# Shaping a nanobody interface on a Porphyromonas structural protein

The starting design was a 119-residue nanobody set against a structural protein from Porphyromonas, with CDR2 on a helical surface and CDR3 reaching across neighboring loops. Every structure and binding effect described here is a computational prediction, not a measurement.

Target: MSTPRGIRNNNPGNLRVSHANNWRGKLTGSAKKDKAFEEFETLHYGYRALLILLRTYITRYNLRTLRQVLTRYAPPNENNTESYITSAYKLSGIPLGQYLNVNDKETLCKLAHAISHVENGVYVGTMNDVYTAWEMI

Starting nanobody: EVQLVESGGGVVQPGGSLRLSCAASGSTYRFYVMAWYRQAPGKQRELVALIIGRDVTSSADSVKGRFTISRVNAKDTVYLQMNSLRPEDTALYYCYMEARSDGREYGYWGQGTLVTVSS

Modelled complex:
Amino acid sequence: MSTPRGIRNNNPGNLRVSHANNWRGKLTGSAKKDKAFEEFETLHYGYRALLILLRTYITRYNLRTLRQVLTRYAPPNENNTESYITSAYKLSGIPLGQYLNVNDKETLCKLAHAISHVENGVYVGTMNDVYTAWEMI
Amino acid sequence: EVQLVESGGGVVQPGGSLRLSCAASGSTYRFYVMAWYRQAPGKQRELVALIIGRDVTSSADSVKGRFTISRVNAKDTVYLQMNSLRPEDTALYYCYMEARSDGREYGYWGQGTLVTVSS
């Protein structure tokens, strides 16, 4: 109850269940308890999924700025998207005008870690956990 | 059951214009992502343009400056204005929309509308 959902689920980005994705390391069947959000075997699998999603936004959707990526990630129908973008900018240090590069490990890992804080109220894991997950892609 | 119906396709000369539209029916969802994809014969389906929420958009580099995506805020309707059309824009154009229901995400595809650009 007091533990944030994303921490309980090893899902630092609070990725939702989707028929479009079959994430490596996700819980299924009787092991899965959260009907709306993904649950992962380990934190590293959860960050791997988040990082792949961010890279997909860039490559498949051609979303290139922090605003574009985060508006897709946290759309205004269910979120205060402007507050989300402001928080992620402050937490990650990524300039608002910077174009995101799909191969930029440092920037994308910083963004993923910032997203974990916005989603959970605290950073989930360390930057080393996020770097480890990047290498699992 | 959710259905997406595209319209506005046809045959047009190079340099011409077309406006595609897509309407969703059979849904109580609010769609927050709407997009157009296209598939030419023998090629992979590719993103053309998308709109998120009211006015955040993106488009493929090959169509920037020529195609504009838009939506009607009060309706589940998305448009693609296609200007300065080229033969390489010939393809079957598909509407795609995403919504959330019961905390889950759902994506829906239309059947497609054919655009042919030929002299």
């Amino acid at each position: 109850m007091s533990t944030p959902r994303g921490i309980r689920n090893n899902n630092p980005g609070n990725l939702r269940v989707s028929h479009a994705n079959n994430w490596r390391g996700k819980l299924t069947g009787s092991a899965k308890k959260d009907k709306a959000f993904e649950e992962f075997e380990t934190l590293h699998y959860g960050y791997r999924a988040l990082l792949i999603l961010l890279r997909t936004y860039i490559t498949r959707y051609n979303l290139r700025t922090l605003r574009q990526v985060l508006t897709r990630y946290a759309p205004p129908n269910e979120n205060n998207t402007e507050s989300y973008i402001t928080s992620a900018y402050k937490l990650s240090g990524i300039p608002l005008g910077q174009y995101l590069n799909v191969n930029d490990k440092e920037t994308l890992c910083k963004l993923a870690h910032a997203i974990s804080h916005v989603e959970n109220g605290v950073y989930v894991g360390t930057m080393n956990d996020v770097y480890t997950a990047w290498e699992m892609i | 059951e959710v259905q997406l119906v595209e319209s506005g396709g046809g045959v047009v000369q190079p340099g011409g214009s077309l406006r595609l539209s897509c309407a969703a029916s059979g849904s109580t969802y609010r769609f927050y992502v709407m997009a157009w994809y296209r598939q030419a014969p023998g090629k992979q389906r590719e993103l053309v343009a998308l709109i998120i929420g009211r006015d955040v958009t993106s488009s493929a580099d090959s169509v920037k400056g020529r195609f504009t995506i838009s939506r009607v805020n009060a309706k589940d309707t998305v448009y693609l204005q296609m200007n300065s059309l080229r033969p390489e824009d010939t393809a079957l154009y598909y509407c795609y929309m995403e919504a959330r229901s019961d905390g889950r995400e759902y994506g829906y595809w239309g059947q497609g509308t054919l655009v042919t650009v030929s002299s």

Numbering runs sequentially along each chain, without an antibody scheme. Binder L47 and L50 rested against target Y61, while binder I52 and V56 covered target Q68, T71 and R72. The binder formed salt bridges from D61 to target R64, from E98 to target R72, and from R100 to target E78.

## CDR3 beside target R16 and E78

With R100M and G103Y, the variant was predicted to bind far worse than the starting design. Binder R100 had lain against target R16 and P75 while pairing with E78, and the G103 backbone had hydrogen-bonded to target R16. The variant could not be placed reliably, so the cause stayed uncertain.

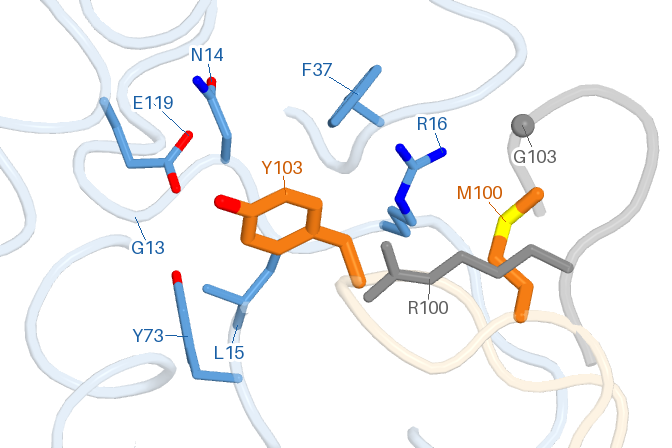
G103Y and R100M laid onto the earlier pose near target R16 and Y73, with old side chains gray, new ones orange and target residues blue. Dashes in these pictures mark polar contacts in a single prediction; the text goes by what most predictions agree on, which may be fewer bonds.

Modelling placed I52V with R100S below the starting design. Both shortened an interface side chain, and serine cannot form a salt bridge, but no dependable pose emerged.

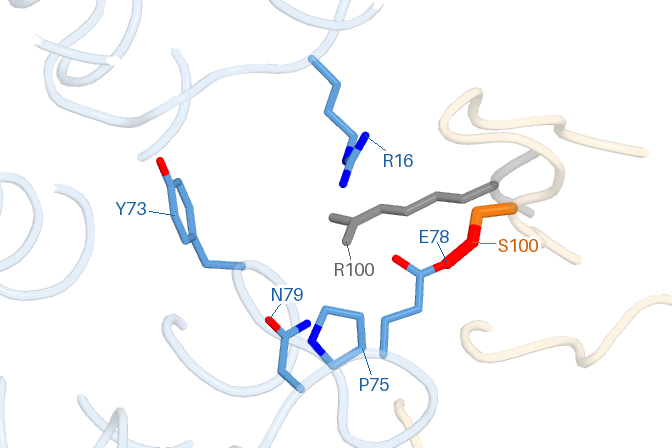
R100S near target R16, P75 and E78.

The model suggested that V56T with R100W greatly hindered recognition. Threonine added polarity where binder V56 met target Q68 and T71, and tryptophan removed arginine's charge. Again the binding geometry was unresolved.

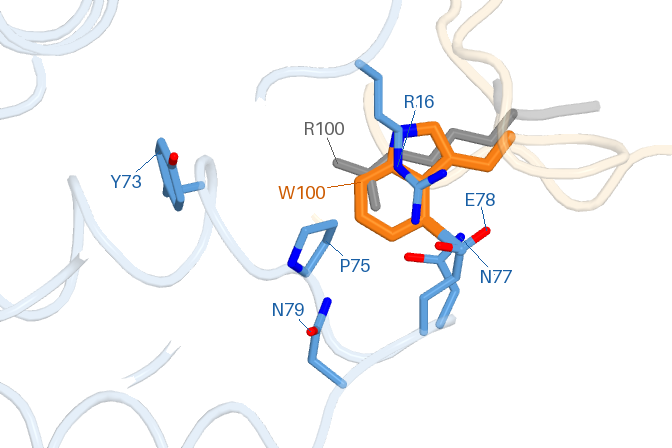
R100W near target R16, P75 and E78.

## Target Y61, R72 and the V17 loop

Incorporating V33F and S58T reduced predicted affinity. Binder F33 reached target Y61 as well as R72, while T58 kept the hydrogen bond to the target N62 backbone but lost the one to Y61. Extra contact did not ensure a better design.

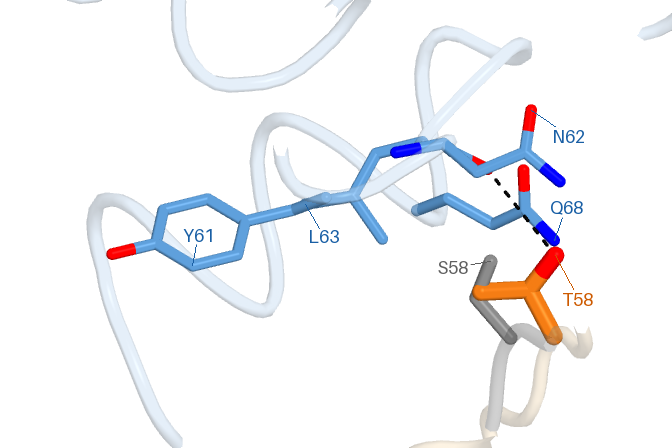
S58T beside target Y61, N62 and L63.

Against D102S with E105T, the starting design remained the better predicted binder. Binder position 102 had contributed little contact, but T105 lost the glutamate's contact with target R16 and its backbone pairing with V17, a plausible cost.

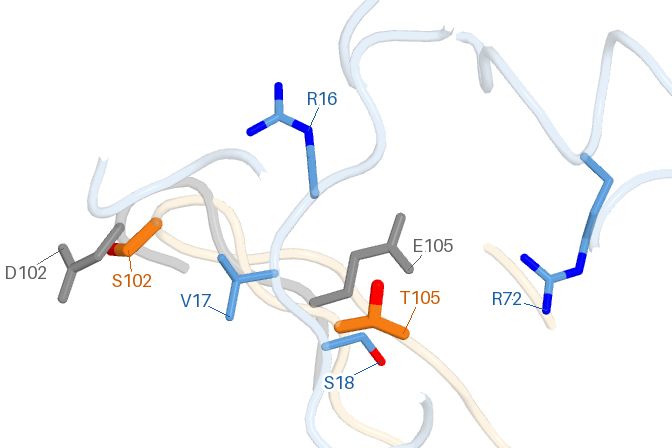
E105T and D102S, with target R16, V17 and S18.

L50I with I52V ranked far above the starting design in the predictions and became the best design so far. Binder I50 still met target Y61, and V52 still met T71 and R72. Nearby, binder Y32 shifted from target N77 to R72, S58 traded its bond to the target Y61 backbone for one to N62, and E105 gained a salt bridge with target R72. These β-branched side chains may have seated the binder better, though their separate effects were unknown.

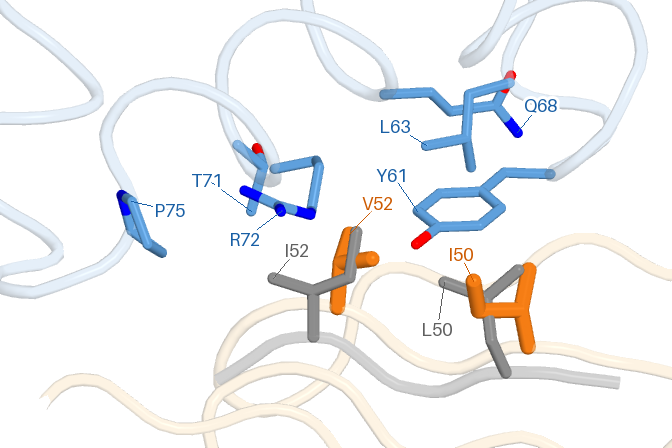
I52V and L50I against target Y61, T71 and R72.

## CDR3 and the edge of CDR2

The model suggested that R100S with E105L greatly weakened recognition relative to the new best design. Binder S100 hydrogen-bonded to target E78 but gave up arginine's contacts with R16, P75 and the Y73 backbone. L105 kept the pairing with target V17 but lost the R72 salt bridge. Serine may have been too short to span these loops.

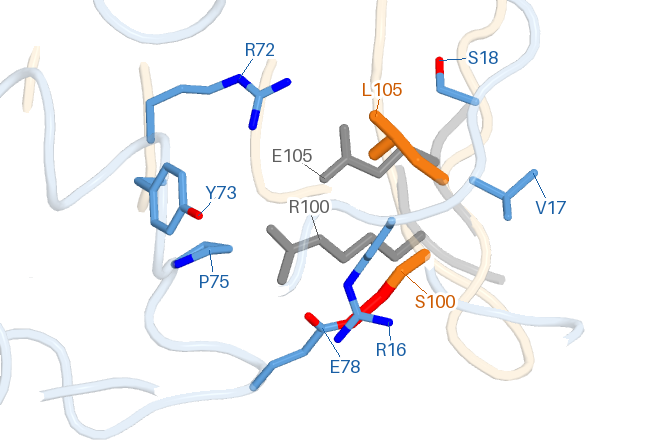
R100S and E105L among target R16, V17, R72 and E78.

Introducing R100Q and G103I lowered predicted affinity. Binder Q100 only grazed target R72 and P76, and I103 lost glycine's backbone bond to target R16. Binder R104 and E105 also lost their bonds to the target backbone, suggesting that CDR3 had loosened.

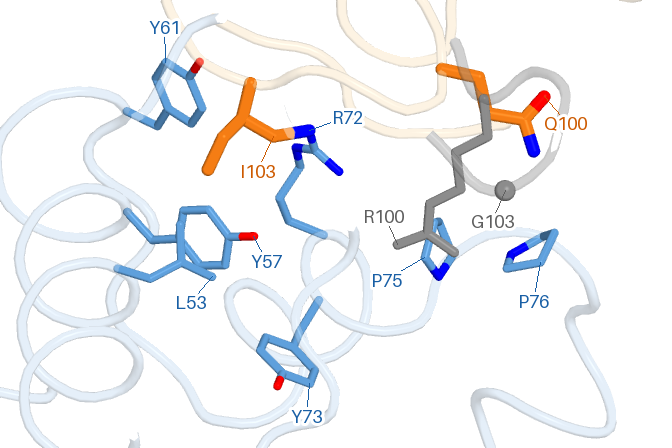
R100Q and G103I, with target R72, Y73, P75 and P76.

The best design so far was predicted to far outperform a variant with T57Q and D102N. Binder Q57 lost the backbone hydrogen bond to target Q68, while N102, like the aspartate, only brushed target A36. A side-chain change may thus have disturbed a main-chain contact.

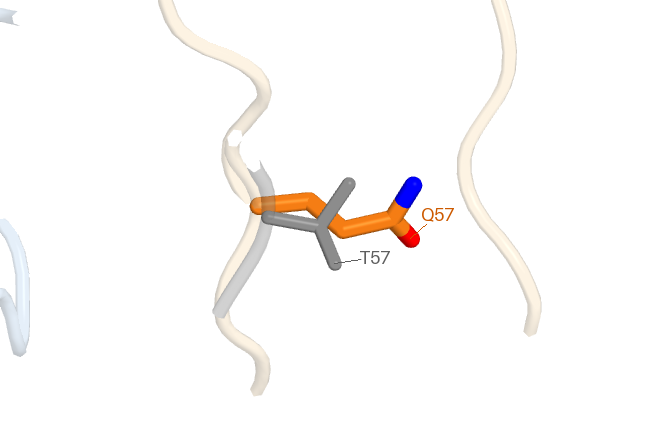
T57Q, with no target residue close enough to be drawn.

## Around target N62 and H19

Modelling put S58N with D102Y far below the best design so far. Binder S58 had hydrogen-bonded to both the backbone and side chain of target N62. Asparagine might fit there poorly, but without a trustworthy pose neither substitution could be blamed.

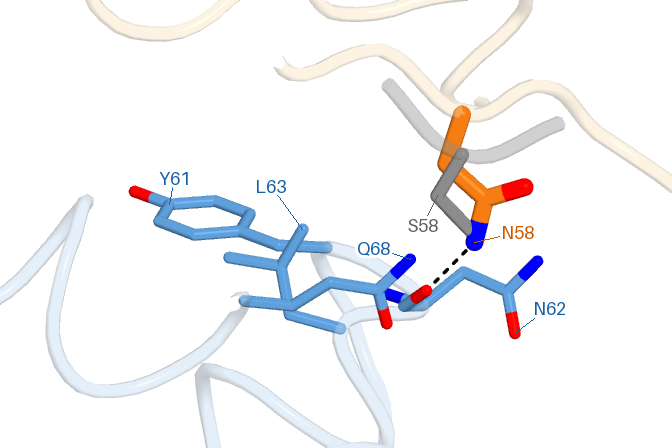
S58N beside target Y61, N62 and L63.

G53V with Y106M appeared in the model to hinder recognition severely. Binder V53 added packing against target T71 and P76, M106 retained contact with target H19, and binder Y32 left target R72. These contacts did not readily explain so large a loss.

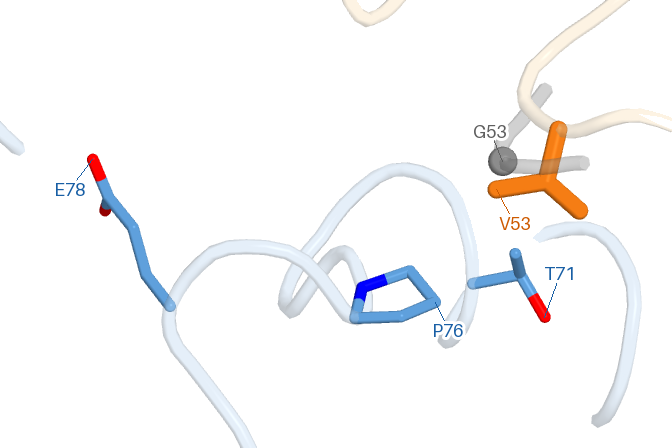
G53V near target T71, P76 and E78.

Incorporating I50L and S58T sharply reduced predicted affinity. Binder L50 still touched target Y61, and T58 kept the N62 hydrogen bonds while adding contact with target N62 and L63. The contacts gave no clear reason, though both variants containing T58 had now lost.

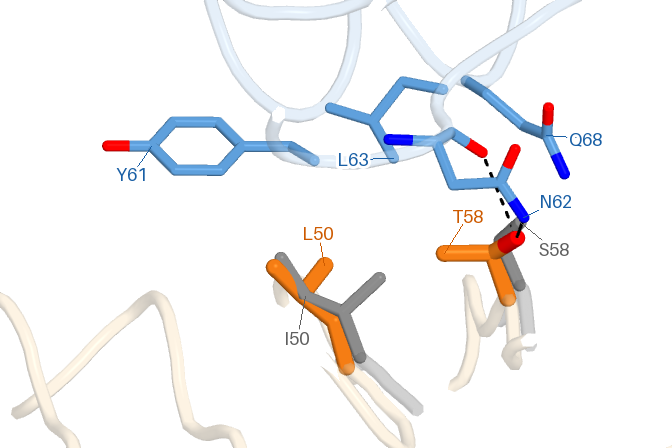
S58T and I50L beside target Y61, N62 and L63.

Against I50L with E105P, the best design so far stayed much the stronger predicted binder. No reliable pose was found. Proline lacks a backbone NH, so it could have disrupted the pairing of binder position 105 with target V17.

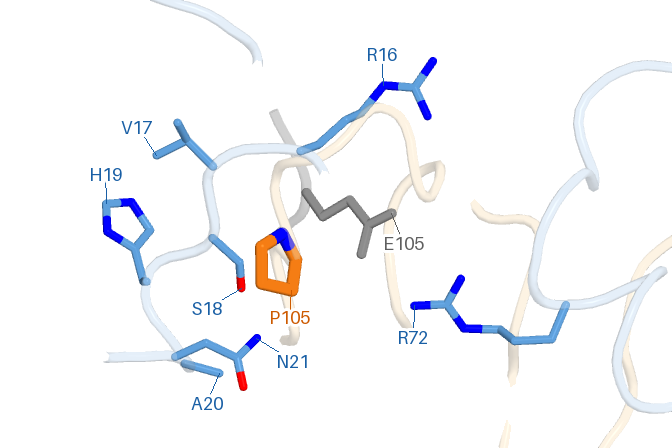
E105P laid onto the earlier pose near target R16, V17 and S18.

## CDR1 and CDR2 around target T71 and R72

The predictions placed Y32D with V56S far below the best design so far. Binder Y32 had covered target R72 and P75, and V56 had covered Q68 and T71. Smaller polar residues probably offered too little packing surface, though the pose was uncertain.

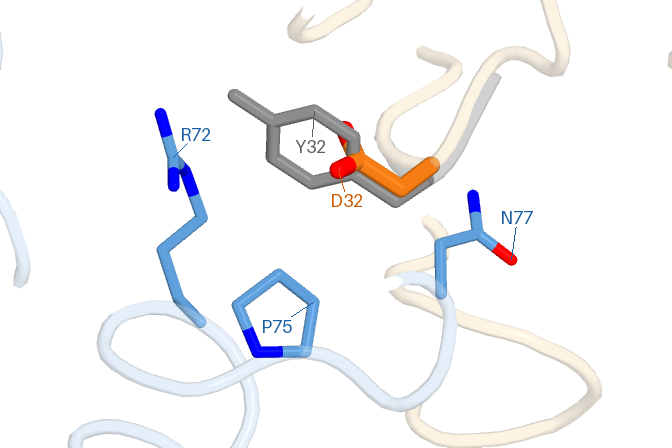
Y32D near target R72, P75 and N77.

The model suggested that V52I with R54K hindered recognition. Binder position 54 made no lasting contact either way. I52 additionally reached target L63, but binder Y32 moved from target R72 to N77 and S58 lost a bond to target N62. This undid part of the earlier rearrangement, hinting that valine fitted better.

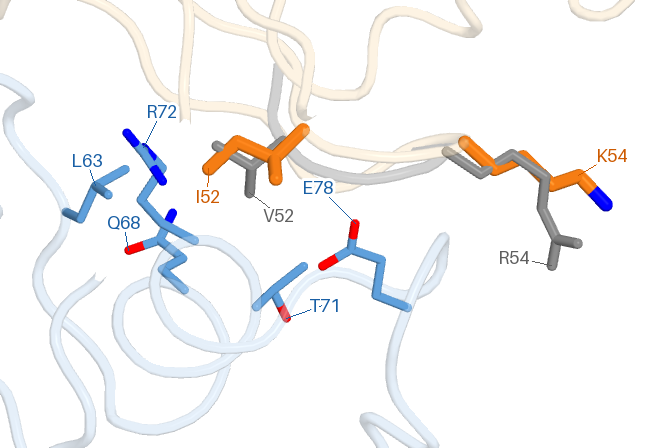
V52I and R54K, with target L63, T71 and R72.

Introducing G53R and V56N cut predicted affinity steeply. Arginine added bulk where binder G53 had skimmed target T71, and asparagine replaced the nonpolar V56. The model found no convincing placement to distinguish their effects.

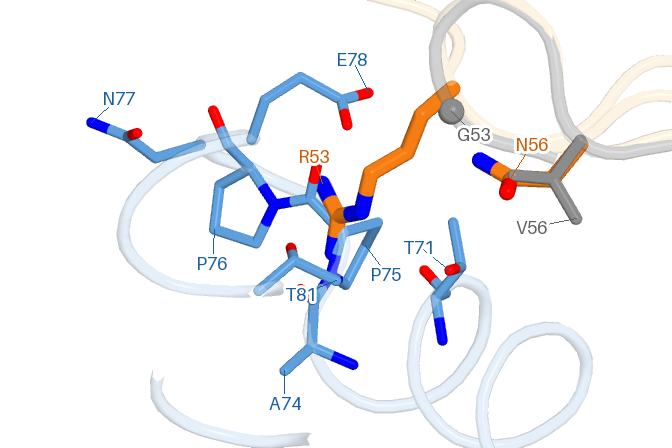
G53R and V56N laid onto the earlier pose near target T71, P76 and N77.

The best design so far was also expected to bind much better than a variant with S58D and Y106L. These put a charge beside the target N62 backbone and removed the ring that met target H19, but an unresolved pose left both explanations tentative.

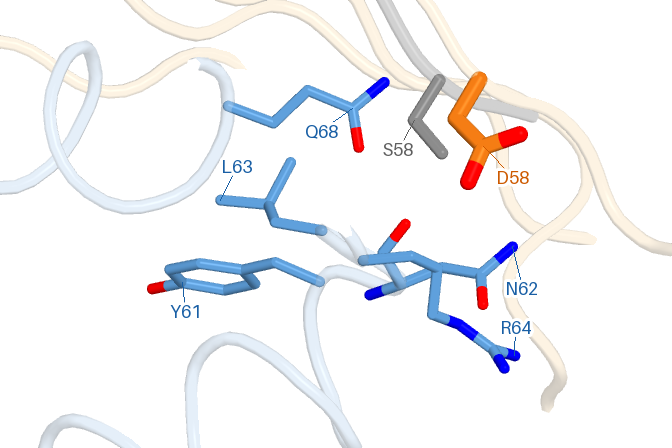
S58D beside target Y61, N62 and R64.

Modelling placed V33A with E105L above the best design so far, and both were kept. Binder A33 made only light contact with target R72. L105 gave up target R16 and the R72 salt bridge, but kept the V17 backbone pairing and leaned against S18. Binder R30 and F31 gained hydrogen bonds to target N77, perhaps because the smaller alanine let CDR1 settle. E105L had earlier lost alongside R100S, so its outcome depended on the accompanying substitution.

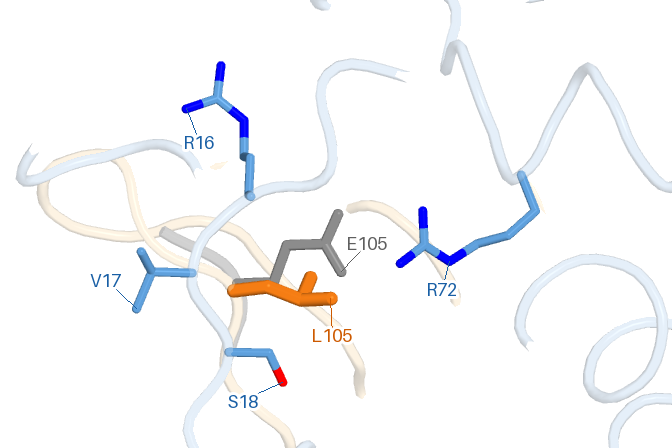
E105L beside target R16, V17, S18 and R72.

## What the target wants from a binder

The best design overall carried V33A, L50I, I52V and E105L. It had a confidently modelled interface and was predicted to bind far better than the start.

Final nanobody: EVQLVESGGGVVQPGGSLRLSCAASGSTYRFYAMAWYRQAPGKQRELVAIIVGRDVTSSADSVKGRFTISRVNAKDTVYLQMNSLRPEDTALYYCYMEARSDGRLYGYWGQGTLVTVSS

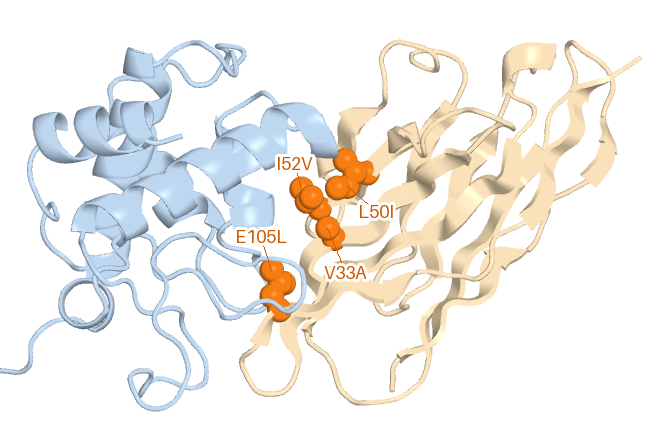
The final complex, with the target pale blue, the binder pale orange and side chains differing from the start as orange spheres.

Because substitutions came in pairs, preferences at single positions remain inferences. On the target's helices, the predictions favor compact nonpolar binder side chains: I50 beside L47 against target Y61, V52 and V56 around target T71, and a small residue at 33. Polar anchors accompany them, with binder S58 bonding to target N62, the T57 backbone to target Q68, and binder D61 and E98 pairing with target R64 and R72.

On the target's loops, they favor binder R100 reaching target E78, aromatic Y32 over target R72 and P75, Y106 against target H19, and CDR1 bonds to target N77. At binder position 105, backbone pairing with target V17 appears to matter more than charge.

The predictions argue against replacing binder R100, S58 or the glycines at 53 and 103, making position 56 polar, or putting proline at 105. Added contacts alone were a poor guide to predicted binding.